# Editing a nanobody against an Actinoplanes UspA domain-containing protein

The target was a UspA domain-containing protein from Actinoplanes: MRTPTIVVGTDGAASGNEAVRWAAREAVRRDLTLQVVHVLDWDGGTSALAEFAGNNFALARELADIVAAAGVATAHDAAPEVEAEPLTLVGRPAARLLAAAERAELLVVGTHRRNRLAGLIFGSVSRRVARHAPCPVRVVEGSPNGDSVVTRRSIRGGT

The starting nanobody, numbered sequentially rather than by an antibody scheme, was: QVQLQESGGGLVQPGGSLRLSCSASGSISSGTVMGWYRQALGKQRELVANIFSSGKTYYIDSVKGRFTISRDNAKNMVYLQMNSLKPEDTAVYFCNAYTYQSNADPIFRQYWGQGTQVTVSS

Here is the predicted structure of the unmutated complex.
């Protein structure tokens, strides 16, 4: 049984903001709530928040909460009537997003389409999510009207 | 554009006190997080203390109870009161601002001052 919720992941960058805007409008259109998720990759060594915070987990968590809350504000700017809530998770981004979306109607993630073959190459998080998601996945590009890819969690073609 | 300027460094004896000041100018009225880092000779820069625009603070263990960070948002000032100074506090102290701008890419920007020398010696 699915909850009446769309889950959107945001990294707080421009591409993540586009994903949040799209998800907010979709949530209103489908009469669903929106969960805006930021995953703090504390142990992964590549998070700018974790790097800035050094050994200060409390500081990193406060910054991550700011990113999630700002995503809710972005959602309201795009769709004023959306019912949106922030959620900060700690761990590996793809794994935490997949868990948060376990019973969601839709999982929305952004992508960094900056290469010449943008339609064929996803970021590592969006690729892993699209491969393993327990619900439909929408990948939103940070470019104007970028193509969106709706990918089930299935990786096999059932020909 | 943000500019940060530190002042208040100097030479002090062990057990003494200093108060560092950092003025911020430019488009930032206050950083999301402002704070102080320090770099001792031959070491990497390390966090000392942070203060959020909300007033929440953080200190590293080695300075907790001795240093107090504060901010005056109206004046765009951040202060570090340093008491019970030890020789191991000797370093260049840098003011830092970490700002969140939801319309920017990247959404967090870091700004640094030029640094002010604190020397604790007998």
């Amino acid at each position: 049984m699915r909850t009446p919720t769309i889950v959107v992941g945001t990294d707080g960058a421009a591409s993540g903001n586009e994903a949040v805007r799209w998800a907010a409008r979709e949530a209103v259109r489908r009469d669903l709530t929106l969960q805006v998720v930021h995953v703090l990759d504390w142990d992964g060594g590549t998070s700018a928040l974790a790097e800035f915070a050094g050994n200060n987990f409390a500081l990193a968590r406060e910054l991550a909460d700011i990113v999630a809350a700002a995503g809710v504000a972005t959602a309201h700017d795009a769709a004023p009537e959306v019912e949106a809530e922030p959620l900060t998770l700690v761990g590996r981004p793809a794994a935490r997003l997949l868990a948060a979306a376990e019973r969601a109607e839709l999982l929305v993630v952004g992508t960094h389409r900056r290469n010449r073959l943008a339609g064929l190459i996803f970021g590592s998080v969006s690729r892993r999510v699209a491969r393993h998601a327990p619900c439909p996945v929408r990948v939103v590009e940070g470019s104007p009207n970028g193509d969106s890819v709706v990918t089930r969690r299935s990786i096999r073609g059932g020909t | 554009q943000v500019q940060l300027q530190e002042s208040g460094g100097g030479l002090v004896q062990p057990g003494g006190s200093l108060r560092l000041s950092c003025s911020a100018s430019g488009s930032i009225s206050s950083g999301t997080v402002m704070g102080w880092y320090r770099q001792a000779l031959g070491k990497q820069r390390e966090l000392v203390a942070n203060i959020f625009s909300s007033g929440k603070t953080y200190y590293i263990d080695s300075v907790k109870g001795r240093f107090t960070i504060s901010r005056d948002n109206a004046k765009n000032m951040v202060y570090l009161q340093m008491n019970s100074l030890k020789p191991e506090d000797t370093a260049v102290y840098f003011c830092n601002a970490y700002t969140y701008q939801s319309n920017a890419d990247p959404i967090f920007r870091q700004y640094w001052g030029q640094g002010t020398q604190v020397t604790v010696s007998s």

Every structure and binding effect here was inferred by computation, not measured.

1. The first mutant changed Ile107 to Pro in the binder's CDR3, and it was predicted to bind better. Isoleucine had rested against Gly12 in a target loop, whereas proline reached both Gly12 and Ala13. Hydrogen bonds also formed from binder Tyr100 to the target's Gly12 backbone, and from the backbones of binder Ser102 and Ala104 to that of target Ala14. Proline restricts the backbone, so it may have held CDR3 in a shape suited to this pairing. This mutant became the working design.

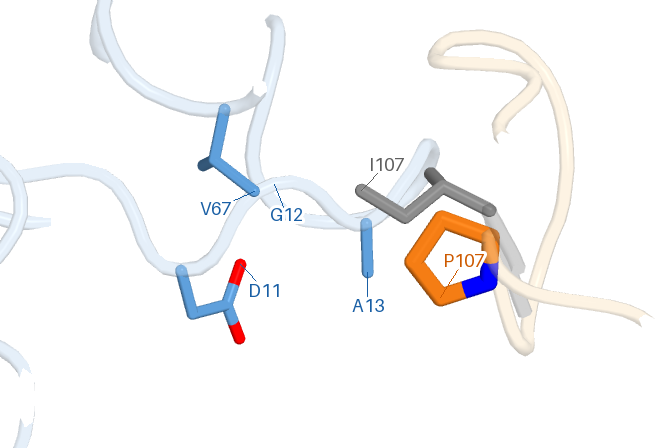
Ile107 to Pro, with the old side chain in gray, the new one in orange, and target Asp11, Gly12, Ala13 and Val67 in blue. Dashes in these pictures mark polar contacts in a single prediction; only those that persist from model to model count as bonds in the text.

2. Tyr58 to Phe in CDR2, together with Tyr98 to Leu in CDR3, left predicted affinity about the same. Lacking the hydroxyl, Phe58 lost a hydrogen bond to target Glu62, but stayed against Ala58 and Glu62 and added Leu59. Leu98 met target Phe52 and Leu63 just as tyrosine had. Neither tyrosine seemed essential, and the working design stayed as it was.

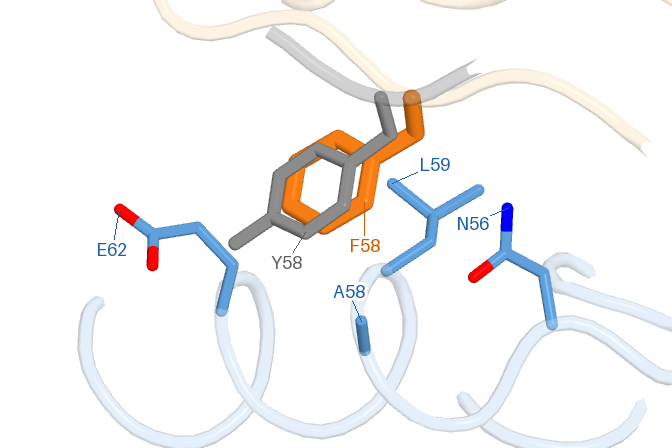
Tyr58 to Phe, beside target Asn56, Ala58, Leu59 and Glu62.

3. Changing the binder's Phe52 to Met in CDR2 and Tyr100 to Ile in CDR3 was predicted to weaken binding. Met52 kept target Glu62 and Ile66 but lost Leu59. Ile100 found target Leu63, yet gave up Ala70 and Gly12, including a hydrogen bond that its side chain could not make. Removing either aromatic ring might have been responsible, and both edits were dropped.

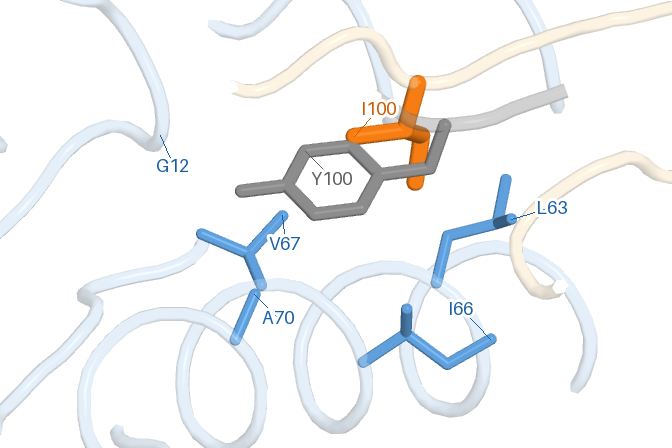
Tyr100 to Ile, among target Gly12, Leu63, Ile66, Val67 and Ala70.

4. With Ala104 to Val and Phe108 to Leu, both in CDR3, predicted affinity decreased sharply. Phe108 had spanned target Leu49 and Val67, while the smaller leucine reached only Leu49. Binder residues 102 and 104 lost their backbone bonds to target Ala14, and binder Asp105 lost contacts with target Ala13 and Ser15. Hydrophobic packing and loop pairing had suffered together, and neither edit was kept.

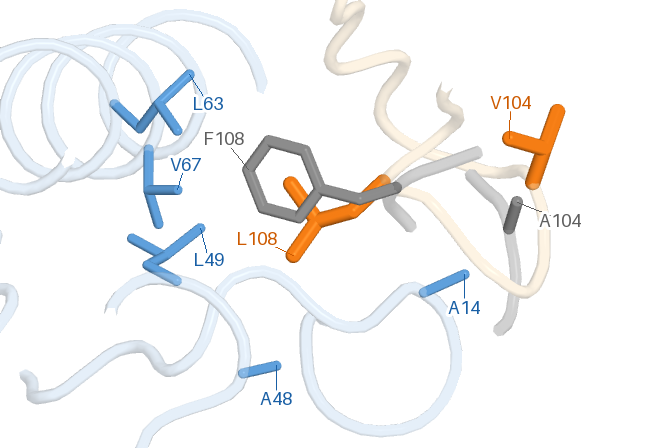
Phe108 to Leu and Ala104 to Val, with target Ala14, Ala48, Leu49, Leu63 and Val67.

5. A mutant combining Asn103 to Tyr and Gln110 to Met in CDR3 was predicted to bind much worse. Asn103 had grazed target Ala14 and Asn17, and tyrosine grazed only Ala14. Met110 preserved glutamine's contact with target Phe52. The clearer losses were nearby, where binder Ser102 and Asp105 gave up hydrogen bonds to the target backbone at Ala14 and Ser15, suggesting a disturbed CDR3. The pair was set aside.

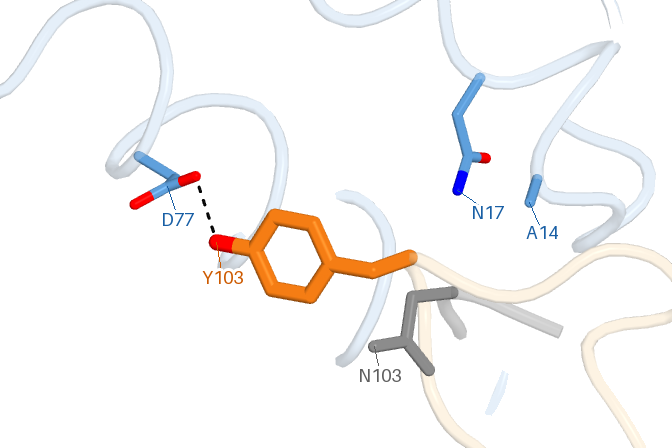
Asn103 to Tyr, near target Ala14, Asn17 and Asp77.

6. Ser102 to Gly in CDR3 made little difference to predicted binding. Glycine kept the hydrogen bond to target Asn17, which used the binder's backbone and needed no side chain. Bonds to target Ala14 from binder residues 102, 104 and 105 disappeared, however, so the contacts did not explain the unchanged outcome. The working design retained serine.

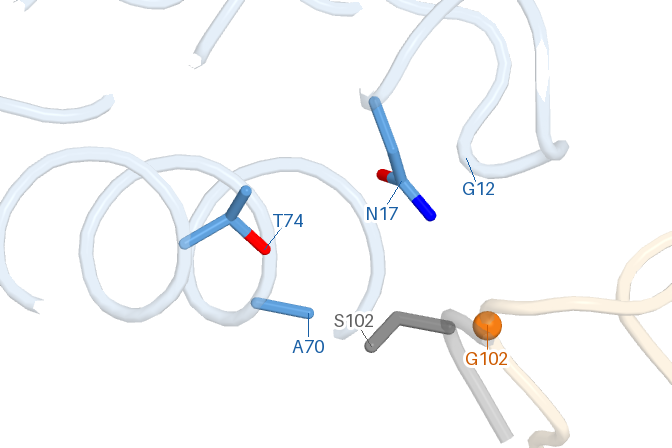
Ser102 to Gly, with target Gly12, Asn17, Ala70 and Thr74.

7. Pro107 to Leu and Phe108 to Thr, neighbors in CDR3, were predicted to weaken binding greatly. The original pair had covered target Gly12, Ala13, Leu49 and Val67, but the mutant could not be placed reliably on the target. Losing a rigid residue and a large hydrophobic one together was a plausible cause. Neither edit went forward.

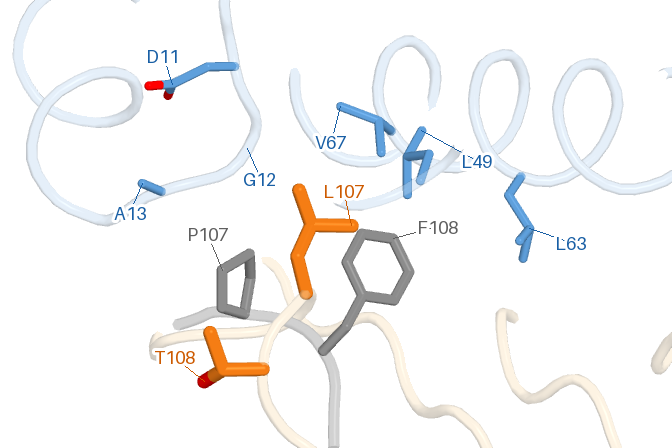
Pro107 to Leu and Phe108 to Thr, with target Gly12, Ala13, Leu49 and Val67 among the residues drawn.

8. Predicted affinity decreased with Gly31 to Asp in CDR1 and Tyr98 to Leu in CDR3. Glycine had lightly brushed target Ile66, whereas aspartate found no consistent partner. Leu98 again preserved the contacts with target Phe52 and Leu63. Since leucine had been tolerated in the second mutant, suspicion fell on placing a charge near hydrophobic Ile66, though aspartate was not tested alone. The working design was unchanged.

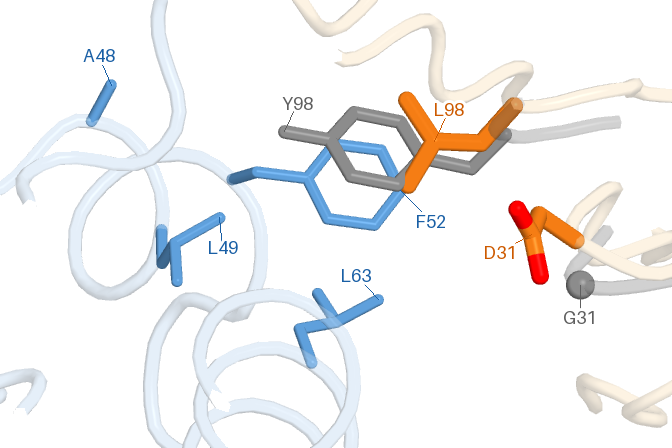
Tyr98 to Leu and Gly31 to Asp, with target Ala48, Leu49, Phe52 and Leu63.

9. The next mutant carried Asn50 to Gly in CDR2 and Phe108 to Leu in CDR3, and was predicted to bind far worse. Asn50 had lain against target Leu59, and Phe108 against Leu49 and Val67. No dependable arrangement emerged from which to read new contacts. The result echoed the earlier replacements of Phe108 without isolating that edit, and the mutant was discarded.

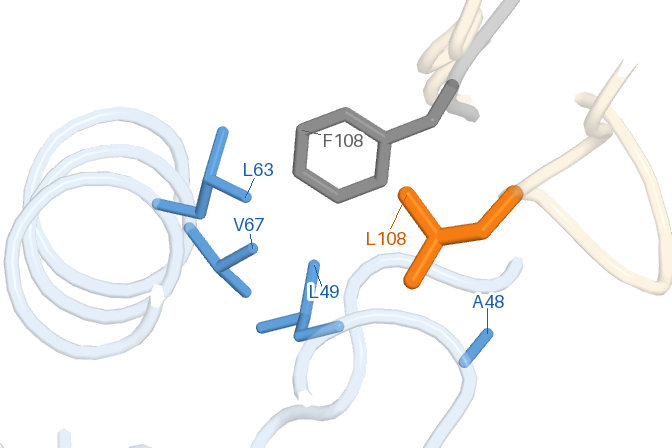
Phe108 to Leu, with target Ala48, Leu49, Leu63 and Val67.

10. Asn50 to Tyr in CDR2 and Tyr100 to Met in CDR3 brought a large decrease in predicted affinity. Tyr50 kept target Leu59 and added a hydrogen bond to Asn56. Met100 held target Val67 and Ala70 but lost Ile66 and the bond to Gly12, while binder Ser102 and Asp105 lost bonds to target Ala14. As in the third mutant, Tyr100 may have been needed to bridge the target's loop and helix. Both edits were left behind.

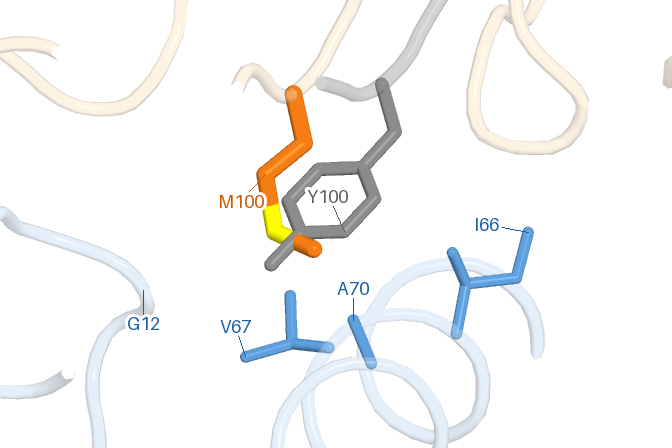
Tyr100 to Met, beside target Gly12, Ile66, Val67 and Ala70.

11. Asn103 to Tyr, now on its own, was predicted to weaken binding. Again the faint contact with target Asn17 vanished and the one with Ala14 remained. Farther away, binder Tyr58 lost its packing against target Glu62. These small changes offered no clear explanation. The decrease was milder than in the fifth mutant, suggesting that Gln110 to Met had added a cost there. Asn103 stayed.

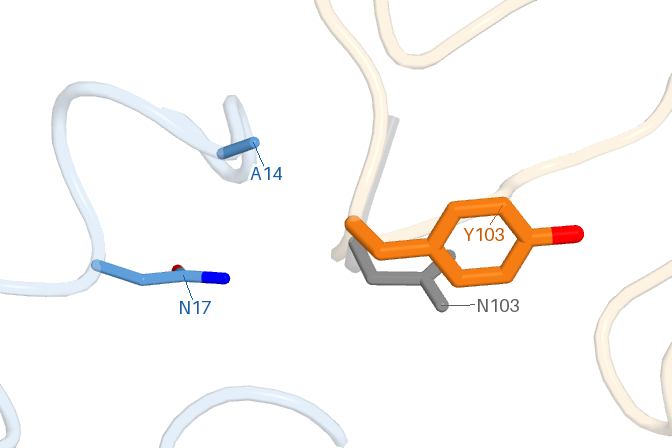
Asn103 to Tyr, next to target Ala14 and Asn17.

12. With Tyr58 to Asn in CDR2 and Tyr98 to Asn in CDR3, predicted affinity increased. Asn58 kept target Ala58 but released Glu62, and Asn98 kept target Phe52 while trading Leu63 for Leu59. The binder shifted: its Tyr37 and Asn50 gained hydrogen bonds to target Asn56, and its Phe108 reached target Phe52. In exchange, binder Phe52 left target Leu59 and Ile66, and binder Lys56 lost its packing against target Glu62. The smaller side chains may have allowed a better overall fit. Both entered the working design.

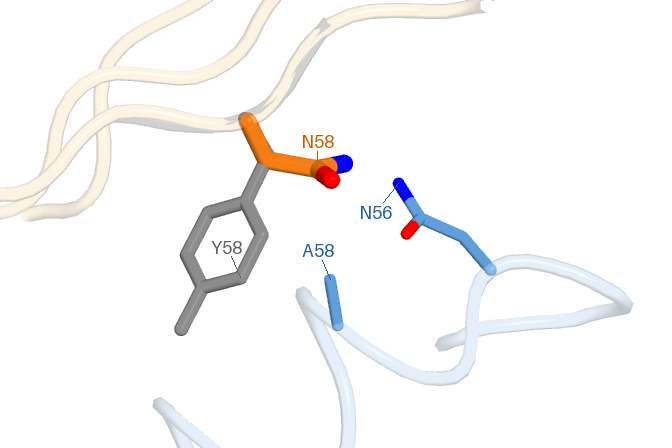
Tyr58 to Asn, near target Asn56 and Ala58, with the old binder laid onto the new pose.

13. Changing Val33 to Trp in CDR1 and the binder's Phe52 to Arg in CDR2 was predicted to weaken binding severely. Val33 had contacted target Leu59 and Glu62, and binder Phe52 had contacted target Ala58 and Glu62. Although arginine could in principle pair with glutamate, no trustworthy placement emerged. Tryptophan's bulk or the lost phenyl ring may have spoiled the fit, and neither edit was retained.

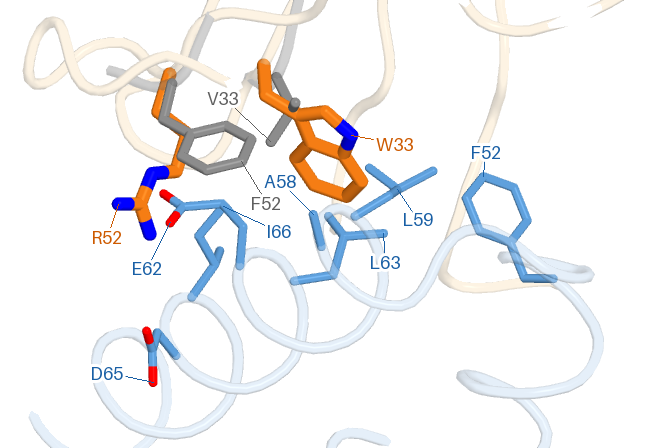
Val33 to Trp and Phe52 to Arg, laid onto the earlier design's pose near target Ala58, Leu59, Glu62 and Ile66.

14. The single edit Phe108 to Ile in CDR3 gave a mutant predicted to bind much worse. Phenylalanine had by now nestled among target Leu49, Phe52, Leu63 and Val67, and isoleucine reached only Phe52 and Leu63. Binder Pro106 picked up target Ala48, Leu49 and Phe52, but other contacts went, including the bond from binder Tyr37 to target Asn56. Hydrophobicity alone seemed insufficient without the ring's breadth, and Phe108 remained.

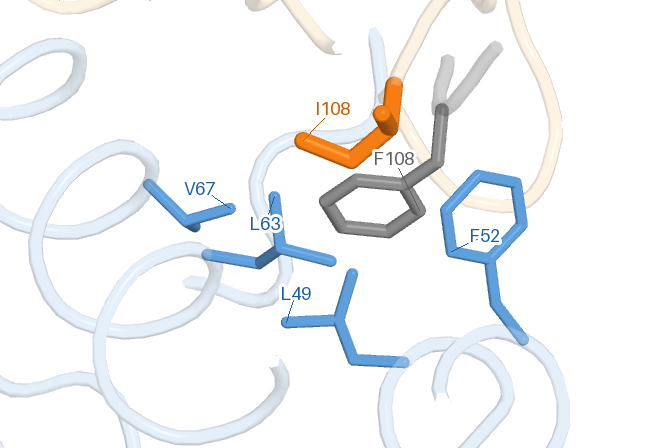
Phe108 to Ile, among target Leu49, Phe52, Leu63 and Val67.

15. Ser102 to Asn in CDR3 decreased predicted affinity. Asparagine kept a hydrogen bond to target Asn17 and added one to Thr74, and binder Asn103 also bonded to target Asn17. Yet position 102 lost its backbone pairing with target Ala14. Glycine had lost that pairing without penalty in an earlier design, so the cost may instead have come from accommodating a larger polar group. Serine was kept.

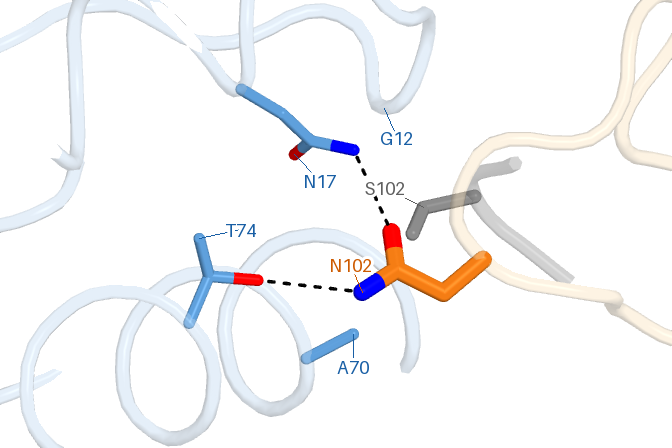
Ser102 to Asn, with target Gly12, Asn17, Ala70 and Thr74.

16. Changing the binder's Phe52 to Leu in CDR2 was predicted to weaken binding greatly. The ring had leaned on target Ala58 and Glu62, whereas leucine only skimmed Glu62 and Ile66. Binder Asn50 also lost its bond to target Asn56, and binder Asn58 left target Ala58. A broad, flat side chain probably helped seat CDR2 on this helix, and the working design kept it.

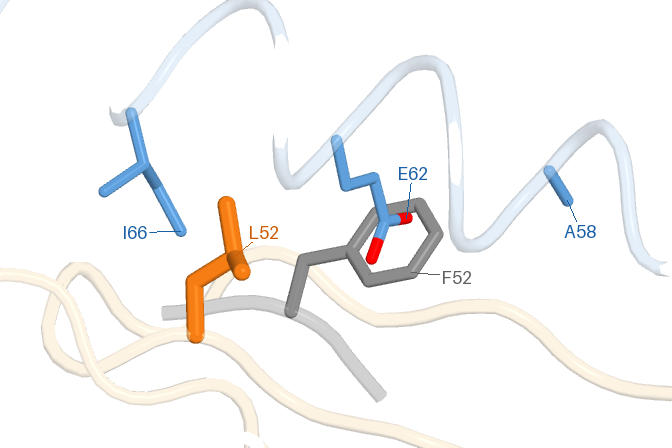
Binder Phe52 to Leu, beside target Ala58, Glu62 and Ile66.

17. Gly31 to Tyr in CDR1 and Pro106 to Phe in CDR3 were predicted to strengthen binding. Where glycine had scarcely reached target Ile66, tyrosine covered Ile66, Ala69 and Ala70. Pro106 had lacked a consistent partner, but phenylalanine met target Ala48, Leu49 and Phe52. Target Asn56 exchanged its bonds with binder Tyr37 and Asn50 for one with Asn58 and a contact with framework Leu47. Both rings apparently claimed underused hydrophobic surface, though their contributions could not be separated. Both were kept.

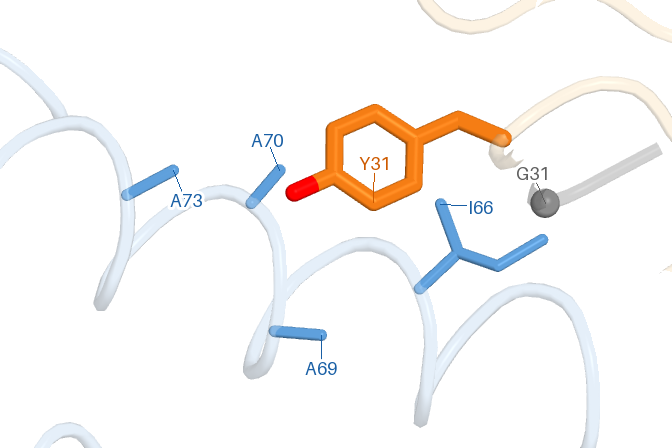
Gly31 to Tyr, with target Ile66, Ala69, Ala70 and Ala73.

That mutant was the best design overall and was predicted to bind far better than the start. It carried Gly31 to Tyr, Tyr58 to Asn, Tyr98 to Asn, Pro106 to Phe and Ile107 to Pro.

Its sequence was: QVQLQESGGGLVQPGGSLRLSCSASGSISSYTVMGWYRQALGKQRELVANIFSSGKTNYIDSVKGRFTISRDNAKNMVYLQMNSLKPEDTAVYFCNANTYQSNADFPFRQYWGQGTQVTVSS

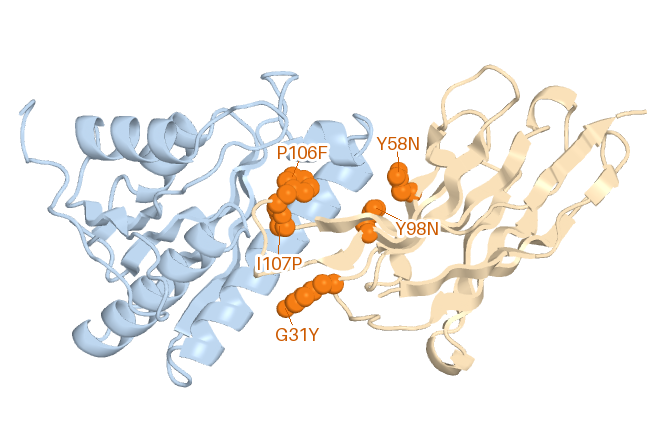
The whole final complex, with the target in pale blue, the binder in pale orange, and side chains differing from the start as orange spheres.

The predictions favored aromatic side chains spread across the target's largely hydrophobic helical surface. In the confidently modelled final interface, binder Phe108 lay among target Leu49, Phe52, Leu63, Ile66 and Val67, with binder Phe106 extending the patch to target Ala48. The binder's Tyr31 and Tyr100 covered target Ile66 and Ala70, and its Phe52 met target Leu59 and Glu62.

Around these rings, the predictions favored compact residues. Binder Pro107 suited the target loop at Gly12, while binder Ser102 and Ala104 offered backbone hydrogen bonds to target Asn17 and Ala14. Asparagines at binder positions 58 and 98, tested as a pair, were preferred to tyrosines near target Asn56 and Phe52.

The predictions argued most clearly against aliphatic replacements for binder Phe52 or Phe108, and against the larger residues tried at 102 and 103. Paired edits also cautioned against replacing Tyr100 or Gln110, or putting aspartate at 31. Added bulk was favored where it could cover free hydrophobic surface, and extra hydrogen bonds alone did not ensure higher predicted affinity.